# Editing a helical minibinder against a DUF4276 family protein

The target is a DUF4276 family protein from Lentisphaerota, possibly a single domain of it. Its site is rich in lysine and arginine and combines a loop near the N-terminus with helices and loops further along the chain. The binder has 70 residues and two helices.

Target sequence: MKKPMQLRKQREIVISFCEEETEIELFGFLKHQYSNKKIGFRKPIDLAGVSDFITFEKKYKEEIKGLGFKPKKDYEKIKLLFIIDNDIADSAKIKKFIDAEKHFVQLCDPNTEGMILNIIGKPQAKTVGDKDYRKKCKDAFENHFGCKAHKLKEKILKEIFTDEVFKNSLPVLYSLFKKD

Starting binder, the initial reference: DEEEIEILEDFLEKLEKVREDFILDLEDVLDNYYVLGDSEEDFKEDIKHVTEDYAFDRKMVRNRFIINLS

Folding the sequences together gives this model.
């Protein structure tokens, strides 16, 4: 039996928490287009049902418990990344909580559909008291592209998310994916 | 046609990358168990996670292929 000489340099593990199908699909595209071999991405955890800080904290505690984190061991090799629309209630409070926990948060501003519309030069105006702004962005997106965001063809995603656009629009993700 | 061939080649390339990721993750899990002395319980849980990640990534690649061809 041979004695191990030296431990190989292991991959950094990133566990992503995505708000819905749209962010899961965008993350998957960016992972394949821009990731490197030094990072292991686990299957995303769905944040379905999160609508404010109270529901976020409840889901977070549930998922952390289910992951069985061992703080000393796991936090050295495992990073948590939260991909959340900026139009969710309490987005600033959620970001502050995640920062205090030493995790990473990427806010999609104003939301994922709205962010993509801004990139292509079709911003959606937000008026005082606009209670359906999220729906307005989703409708405008579908009107323009002919499909929902999670069904967007990869050829179109490649044209939209060039390296510079990725860096500018999703800087937290960019820093984690382009880490060399 | 030419575009469909490009989509097929991209699909196959992504499947190969998913397989490479799985192998790298599995090697790390094996090192954790055999070199670093992780418990049998941690090892089994890690294998489950790596296997689930692999299955999910393959599903996503297949779904993207279908979307791209539509």
């Amino acid at each position: 039996m041979k004695k191990p000489m030296q431990l190989r340099k292991q991959r950094e593990i990133v566990i992503s928490f995505c708000e819905e199908e749209t962010e899961i699909e965008l993350f998957g595209f960016l992972k394949h287009q821009y990731s490197n071999k030094k990072i292991g991405f686990r299957k995303p955890i769905d944040l379905a049902g999160v609508s404010d800080f109270i529901t976020f904290e409840k889901k977070y505690k549930e998922e952390i418990k289910g992951l069985g984190f061992k703080p000393k061991k796991d936090y050295e090799k495992i990073k948590l990344l939260f991909i959340i629309d900026n139009d969710i209630a309490d987005s600033a409070k959620i970001k502050k909580f995640i920062d205090a926990e030493k995790h990473f948060v990427q806010l999609c501003d104003p939301n994922t559909e709205g962010m993509i519309l801004n990139i292509i030069g079709k911003p959606q105006a937000k008026t005082v008291g606009d209670k359906d702004y999220r729906k307005k962005c989703k409708d405008a997106f579908e009107n323009h592209f002919g499909c929902k965001a999670h069904k967007l063809k990869e050829k179109i995603l490649k044209e939209i998310f060039t390296d510079e656009v990725f860096k500018n629009s999703l800087p937290v993700l960019y820093s984690l994916f382009k880490k060399d | 046609d030419e575009e469909e061939i490009e989509i097929l080649e991209d699909f196959l390339e992504k499947l190969e990358k998913v397989r490479e990721d799985f192998i790298l993750d599995l090697e790390d899990v094996l090192d954790n168990y055999y070199v670093l002395g992780d418990s049998e319980e941690d090892f089994k849980e890690d294998i489950k996670h790596v296997t689930e990640d692999y299955a999910f990534d393959r599903k996503m690649v297949r779904n993207r292929f279908i979307i791209n061809l539509s």

Each step edits the reference, the best design so far, and is compared with it. All structures and outcomes are computed, and none has been checked by experiment.

## Step 1: Asp10→Ala/Leu24→Val/Asn32→Val

Asp10→Ala/Leu24→Val/Asn32→Val gives a large predicted loss. These first-helix edits remove, respectively, a salt bridge to target Lys158, packing against target Arg11 and a hydrogen bond to target Gln10. The binder shifts, and its Asp21 also leaves Arg11. No edit can be blamed individually.

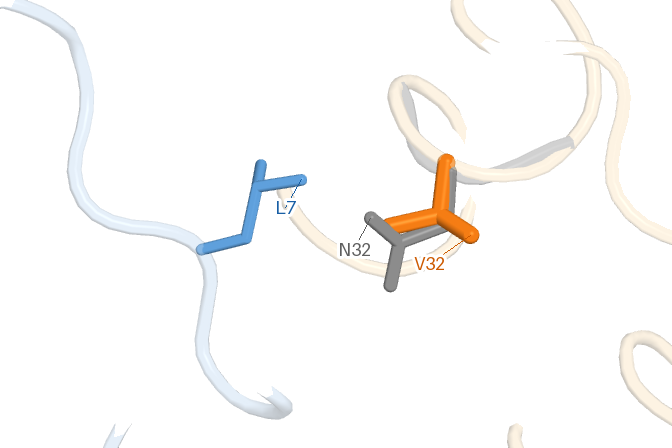
Asn32→Val near target Leu7, with the old binder laid onto the new pose, the old side chain gray, the new orange and the target blue. These views use one predicted model apiece and draw its polar contacts as dashes; the text counts only contacts that most of the models share.

## Step 2: Phe56→His

Phe56→His leaves predicted binding about the same. On the second helix, histidine lies against target Lys43 and Pro44 as phenylalanine does, suggesting that a more polar ring serves equally well.

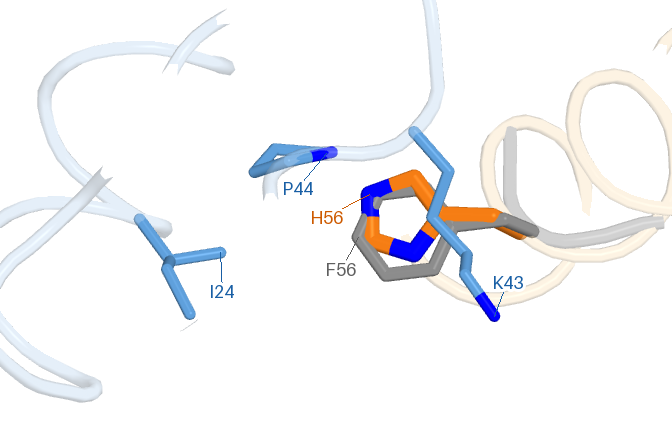
Phe56→His with target Ile24, Lys43 and Pro44.

## Step 3: Asp10→Asn

Predicted affinity hardly changes with Asp10→Asn. The aspartate pairs with target Lys158 but sits near the like charge of target Glu154. Asparagine gives up the salt bridge and hydrogen-bonds to Glu154, so the effects may cancel.

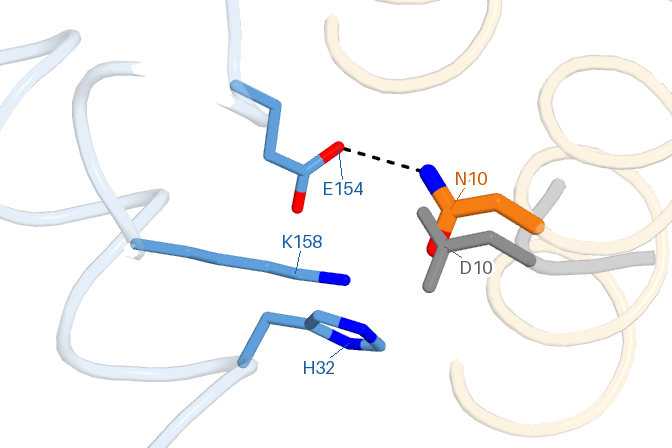
Asp10→Asn with target His32, Glu154 and Lys158.

## Step 4: Leu24→Trp

Leu24→Trp is predicted to weaken binding greatly. Leucine rests against target Arg11, whereas tryptophan meets target Lys9, and binder Asp21 loses its salt bridge and backbone hydrogen bond to Arg11. The indole probably fits poorly beside that arginine.

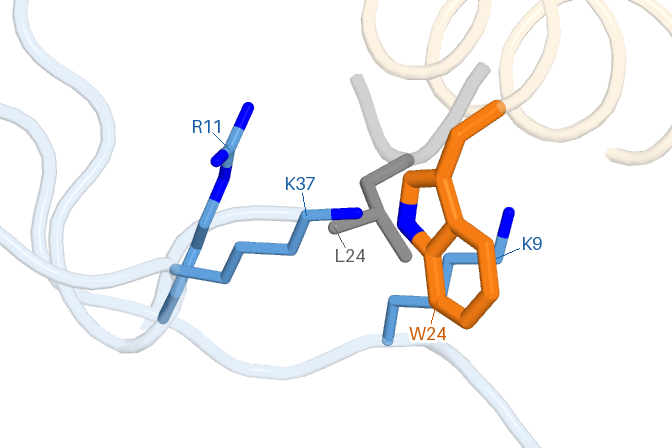
Leu24→Trp with target Lys9, Arg11 and Lys37.

## Step 5: Asp53→Ile

With Asp53→Ile, predicted affinity decreases sharply. Isoleucine preserves this second-helix position's packing against target Arg42 but cannot hydrogen-bond to the backbone of target Lys43. The pose shifts, and binder Glu27 and Asp28 lose contacts with the target's N-terminal loop. That backbone bond may help align the whole binder.

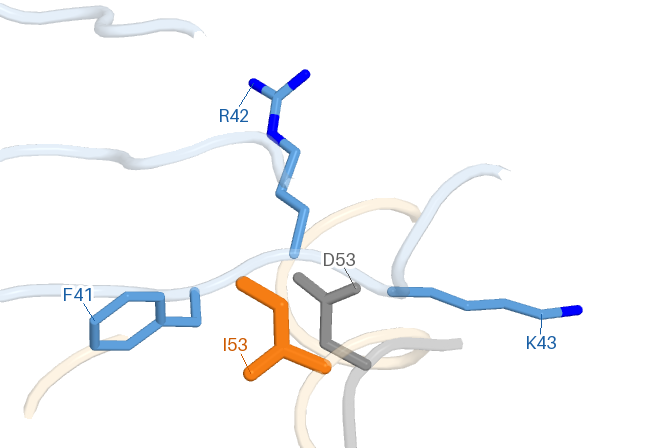
Asp53→Ile with target Phe41, Arg42 and Lys43.

## Step 6: Lys14→Glu/Leu24→Tyr/Asp53→Lys

Predicted binding is far weaker with Lys14→Glu/Leu24→Tyr/Asp53→Lys. The variant cannot be placed reliably, so its contacts are unknown. The charge reversals could repel target Glu154, the partner of binder Lys14, and target Arg42, while tyrosine could crowd target Arg11.

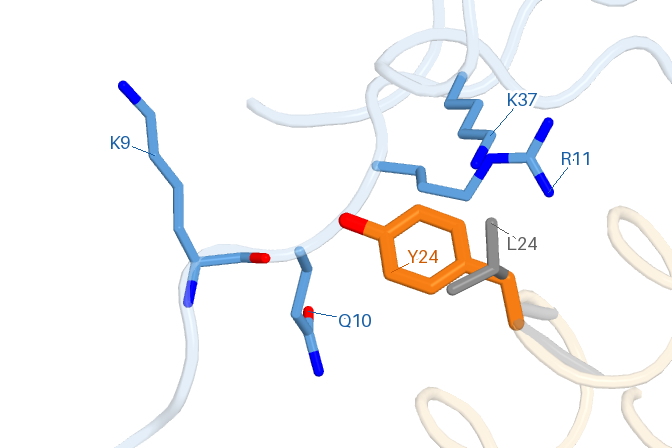
Leu24→Tyr, laid onto the reference pose, with target Lys9, Gln10, Arg11 and Lys37.

## Step 7: Asp31→Ser

Asp31→Ser makes little difference to predicted affinity. On the first helix, aspartate contacts target Leu7 and pairs with target Arg8, while serine only grazes target Leu7 and Gln10. The salt bridge seems dispensable, perhaps because binder Glu27 also engages Arg8.

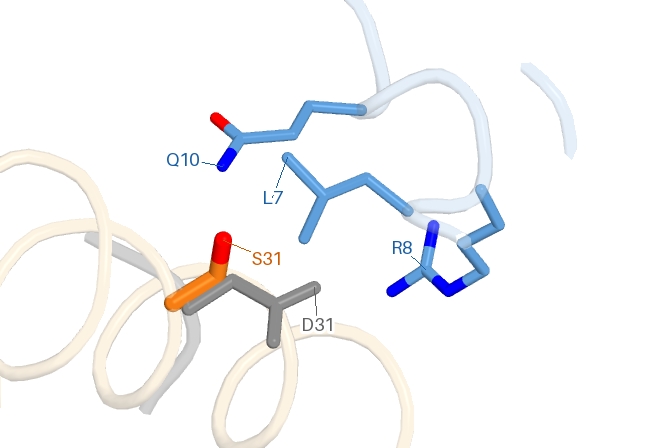
Asp31→Ser with target Leu7, Arg8 and Gln10.

## Step 8: Val18→Tyr/Asp25→Gln/Phe56→Tyr

Val18→Tyr/Asp25→Gln/Phe56→Tyr brings a predicted loss. Binder Tyr18 gains packing and a hydrogen bond with target His32, and binder Tyr56 keeps the old ring's contacts. Glutamine, however, only leans on target Arg11, where aspartate forms a salt bridge. The pose shifts, plausibly because that charge is gone, though the edits are not separated.

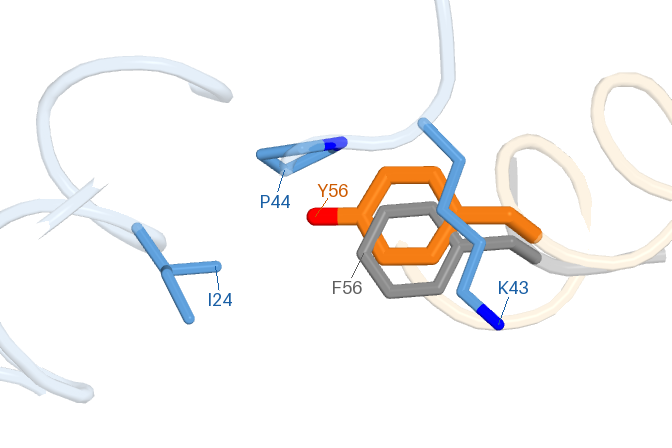
Phe56→Tyr with target Ile24, Lys43 and Pro44.

## Step 9: Asp25→His

Asp25→His decreases predicted affinity. Histidine touches and hydrogen-bonds to target Arg11, but the salt bridge disappears. As in step 8, the binder moves and its Asp21 and Leu24 lose contacts with Arg11, which argues for a negative charge at position 25.

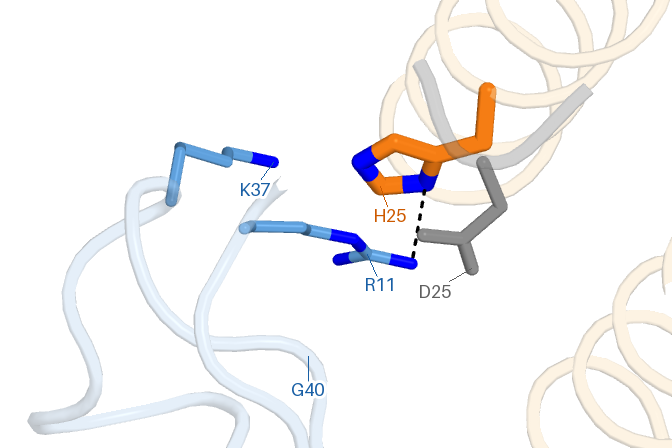
Asp25→His with target Arg11, Lys37 and Gly40.

## Step 10: Asp31→Gln/Asp42→Glu/Ser70→Ala

Predicted binding holds roughly level with Asp31→Gln/Asp42→Glu/Ser70→Ala. Glutamine trades the salt bridge with target Arg8 for a hydrogen bond to its backbone, and the longer glutamate reaches target Lys72. Alanine retains the hydrogen bond to target Lys153, which uses the binder's backbone and needs no hydroxyl.

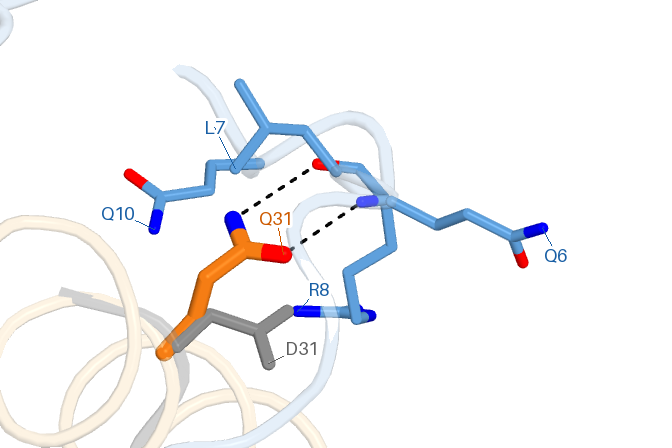
Asp31→Gln with target Gln6, Leu7, Arg8 and Gln10.

## Step 11: Ser70→Trp

Ser70→Trp is predicted to weaken binding. The binder's terminal residue loses its backbone hydrogen bond to target Lys153 and now only brushes it. Since alanine preserves that bond, bulk is the likely problem.

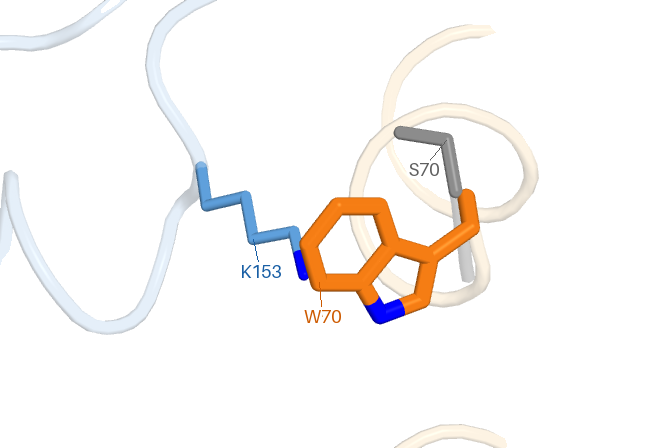
Ser70→Trp with target Lys153.

## Step 12: Glu20→Tyr/Leu24→Glu/Asp31→Leu

A predicted loss follows Glu20→Tyr/Leu24→Glu/Asp31→Leu. The new glutamate takes over binder Glu20's salt bridge to target Lys37 but gives up the packing against target Arg11. Neither the tyrosine nor the new leucine finds a lasting partner, and in the shifted pose binder Asp21 also switches from Arg11 to Lys37.

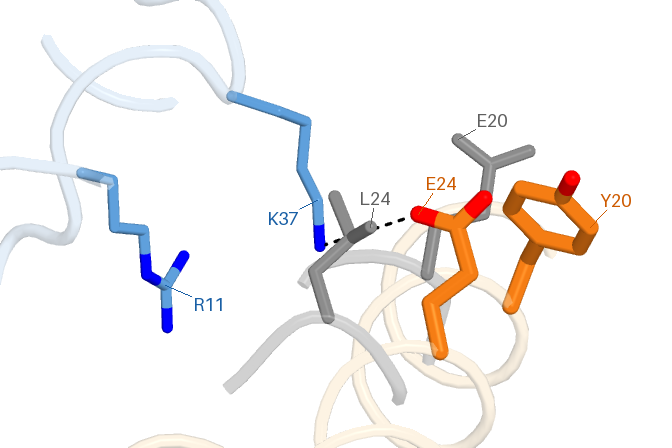
Leu24→Glu and Glu20→Tyr with target Arg11 and Lys37.

## Step 13: Asp10→Glu/Asp53→Glu/Val61→Gln

Predicted binding is weaker with Asp10→Glu/Asp53→Glu/Val61→Gln. Binder positions 10 and 61 behave much as before. Binder Glu53 forms salt bridges with target Lys31 and Arg42 but loses the bond to the backbone of target Lys43, suggesting that aspartate's length matters even when charge is preserved.

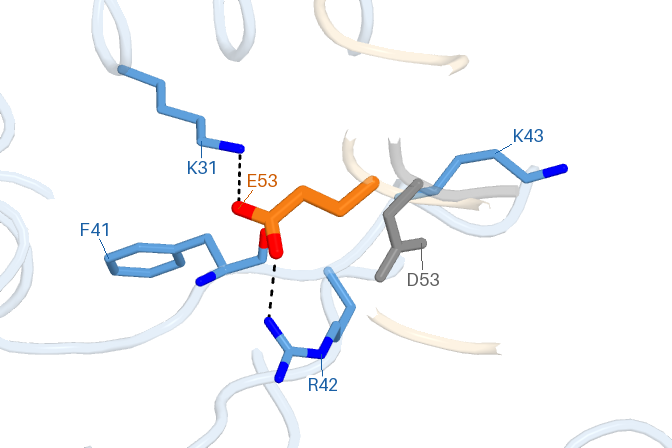
Asp53→Glu with target Lys31, Phe41, Arg42 and Lys43.

## Step 14: Glu3→Ala/Glu20→Arg/Glu27→Asp

Predicted affinity decreases with Glu3→Ala/Glu20→Arg/Glu27→Asp. Binder Glu3 has little contact to lose. Arginine removes the salt bridge to target Lys37, and aspartate, perhaps too short, loses both the salt bridge and the backbone hydrogen bond to target Arg8. Either could account for the result.

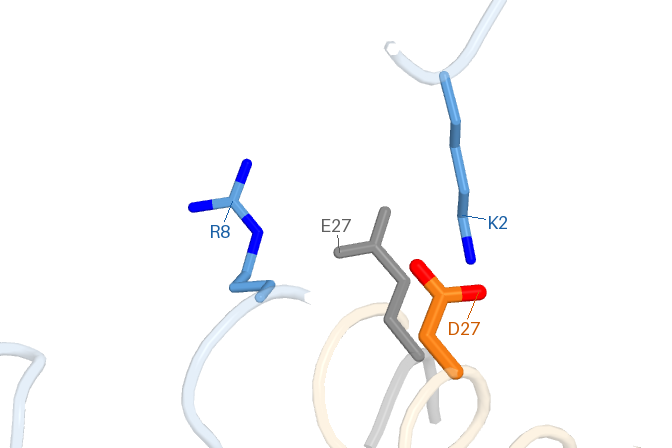
Glu27→Asp with target Lys2 and Arg8.

## Step 15: Glu3→Asn/Asp53→Arg/Asn68→Gly

Glu3→Asn/Asp53→Arg/Asn68→Gly produces a large predicted loss. Binder position 3 remains peripheral. The new arginine bonds to the target backbone at Phe41 instead of Lys43 and brings positive charge near target Arg11, while glycine loses the bond to the backbone of target Glu154. The binder shifts, shedding contacts with target Arg8, Gln10 and Arg11.

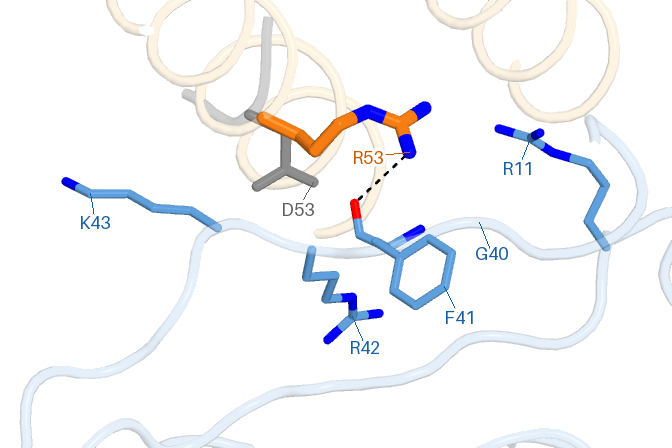
Asp53→Arg with target Arg11, Phe41, Arg42 and Lys43.

## Step 16: Asp31→Thr/Met60→Phe/Asn68→Asp

Asp31→Thr/Met60→Phe/Asn68→Asp gives a predicted gain and becomes the reference. On the second helix, methionine contacts only target Glu25, whereas phenylalanine spreads across target Glu25, Gly28 and His32. Glycine has no side chain, so it plausibly leaves room for a flat ring on that helix. Binder Val61 now settles against target His32 too.

Threonine stays against target Leu7 without the salt bridge to target Arg8. Binder Asp68 keeps the bond to the backbone of target Glu154 and adds packing there despite their like charges. The ring is an attractive explanation, but its contribution is not isolated.

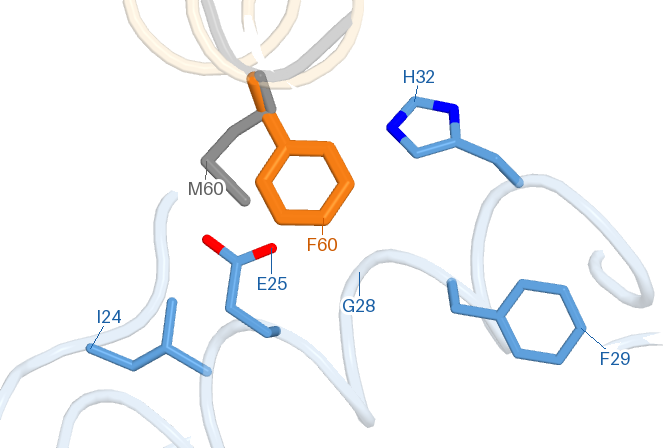
Met60→Phe with target Glu25, Gly28, Phe29 and His32.

## Step 17: Lys17→Gly

Predicted binding is stronger with Lys17→Gly, which is carried into the reference. The first-helix lysine scarcely reaches target Lys37, whereas glycine hydrogen-bonds to it through the backbone. Binder Glu20 loses its salt bridge to Lys37, but binder Asp21 packs there, and binder Lys14 and Leu24 gain contacts with target Gln33 and Arg8, respectively. Removing a long, positive side chain may let this basic surface come closer.

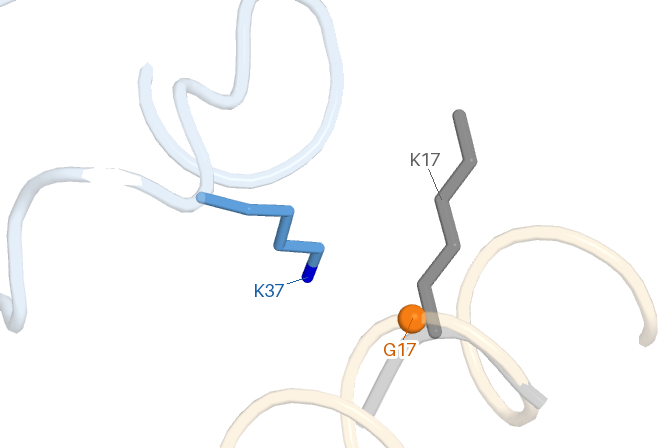
Lys17→Gly with target Lys37.

## Step 18: Phe56→Arg

Phe56→Arg leaves predicted affinity essentially unchanged and is not kept. Arginine still lies against target Lys43, but loses target Pro44 and approaches the like charge of target Lys31. New packing against the target's N-terminal segment may compensate.

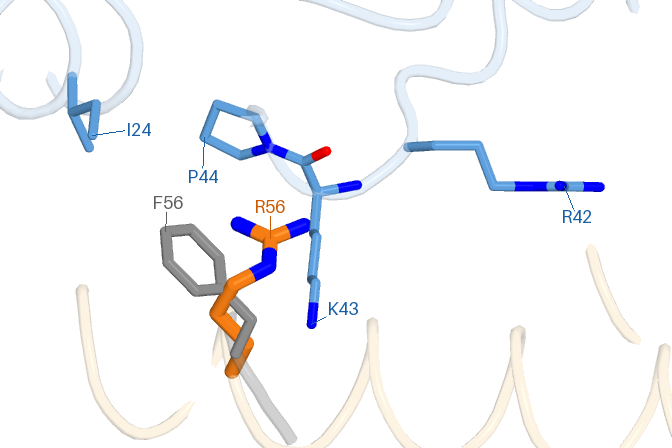
Phe56→Arg with target Ile24, Arg42, Lys43 and Pro44.

## What the target wants from a binder

The best design is the reference from step 17, carrying Lys17→Gly/Asp31→Thr/Met60→Phe/Asn68→Asp. Its interface is modelled with confidence, and its predicted binding is far stronger than the starting design's.

Final binder: DEEEIEILEDFLEKLEGVREDFILDLEDVLTNYYVLGDSEEDFKEDIKHVTEDYAFDRKFVRNRFIIDLS

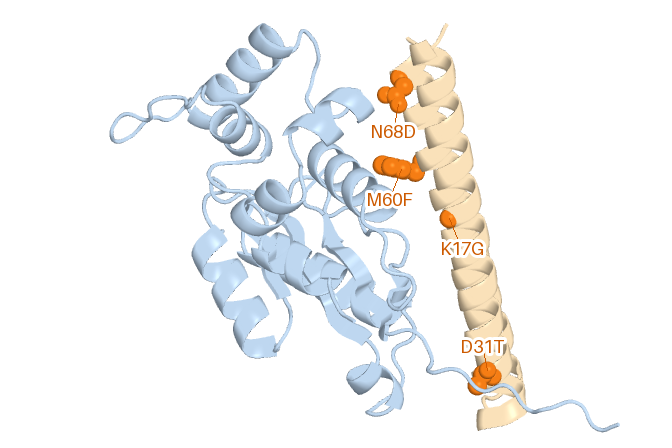
The final complex, with the target pale blue, the binder pale orange and side chains that differ from the start as orange spheres.

On the binder's first helix, the predictions favor acids facing target Arg8 and Arg11, supplied by Asp21, Asp25, Glu27 and Asp28, with the medium-sized, nonpolar Leu24 among them. They also prefer glycine to lysine at binder position 17, opposite target Lys37.

On the second helix, they favor Asp53, whose short side chain bonds to the backbone of target Lys43. Binder Phe60, lying over target Gly28, is favored in combination with binder Thr31 and Asp68. Binder Arg64 pairs with target Glu25 and Glu154, though no edit tests it. A small residue at binder position 70 preserves the backbone bond to target Lys153, while binder positions 10, 31 and 56 tolerate some variation.

The predictions argue against bulky rings at binder positions 24 and 70, removing the charge at 25, and replacing Asp53. New contacts elsewhere repeatedly fail to rescue predicted affinity once the binder loses its packing or a salt bridge at target Arg11, or its bond to the backbone of target Lys43.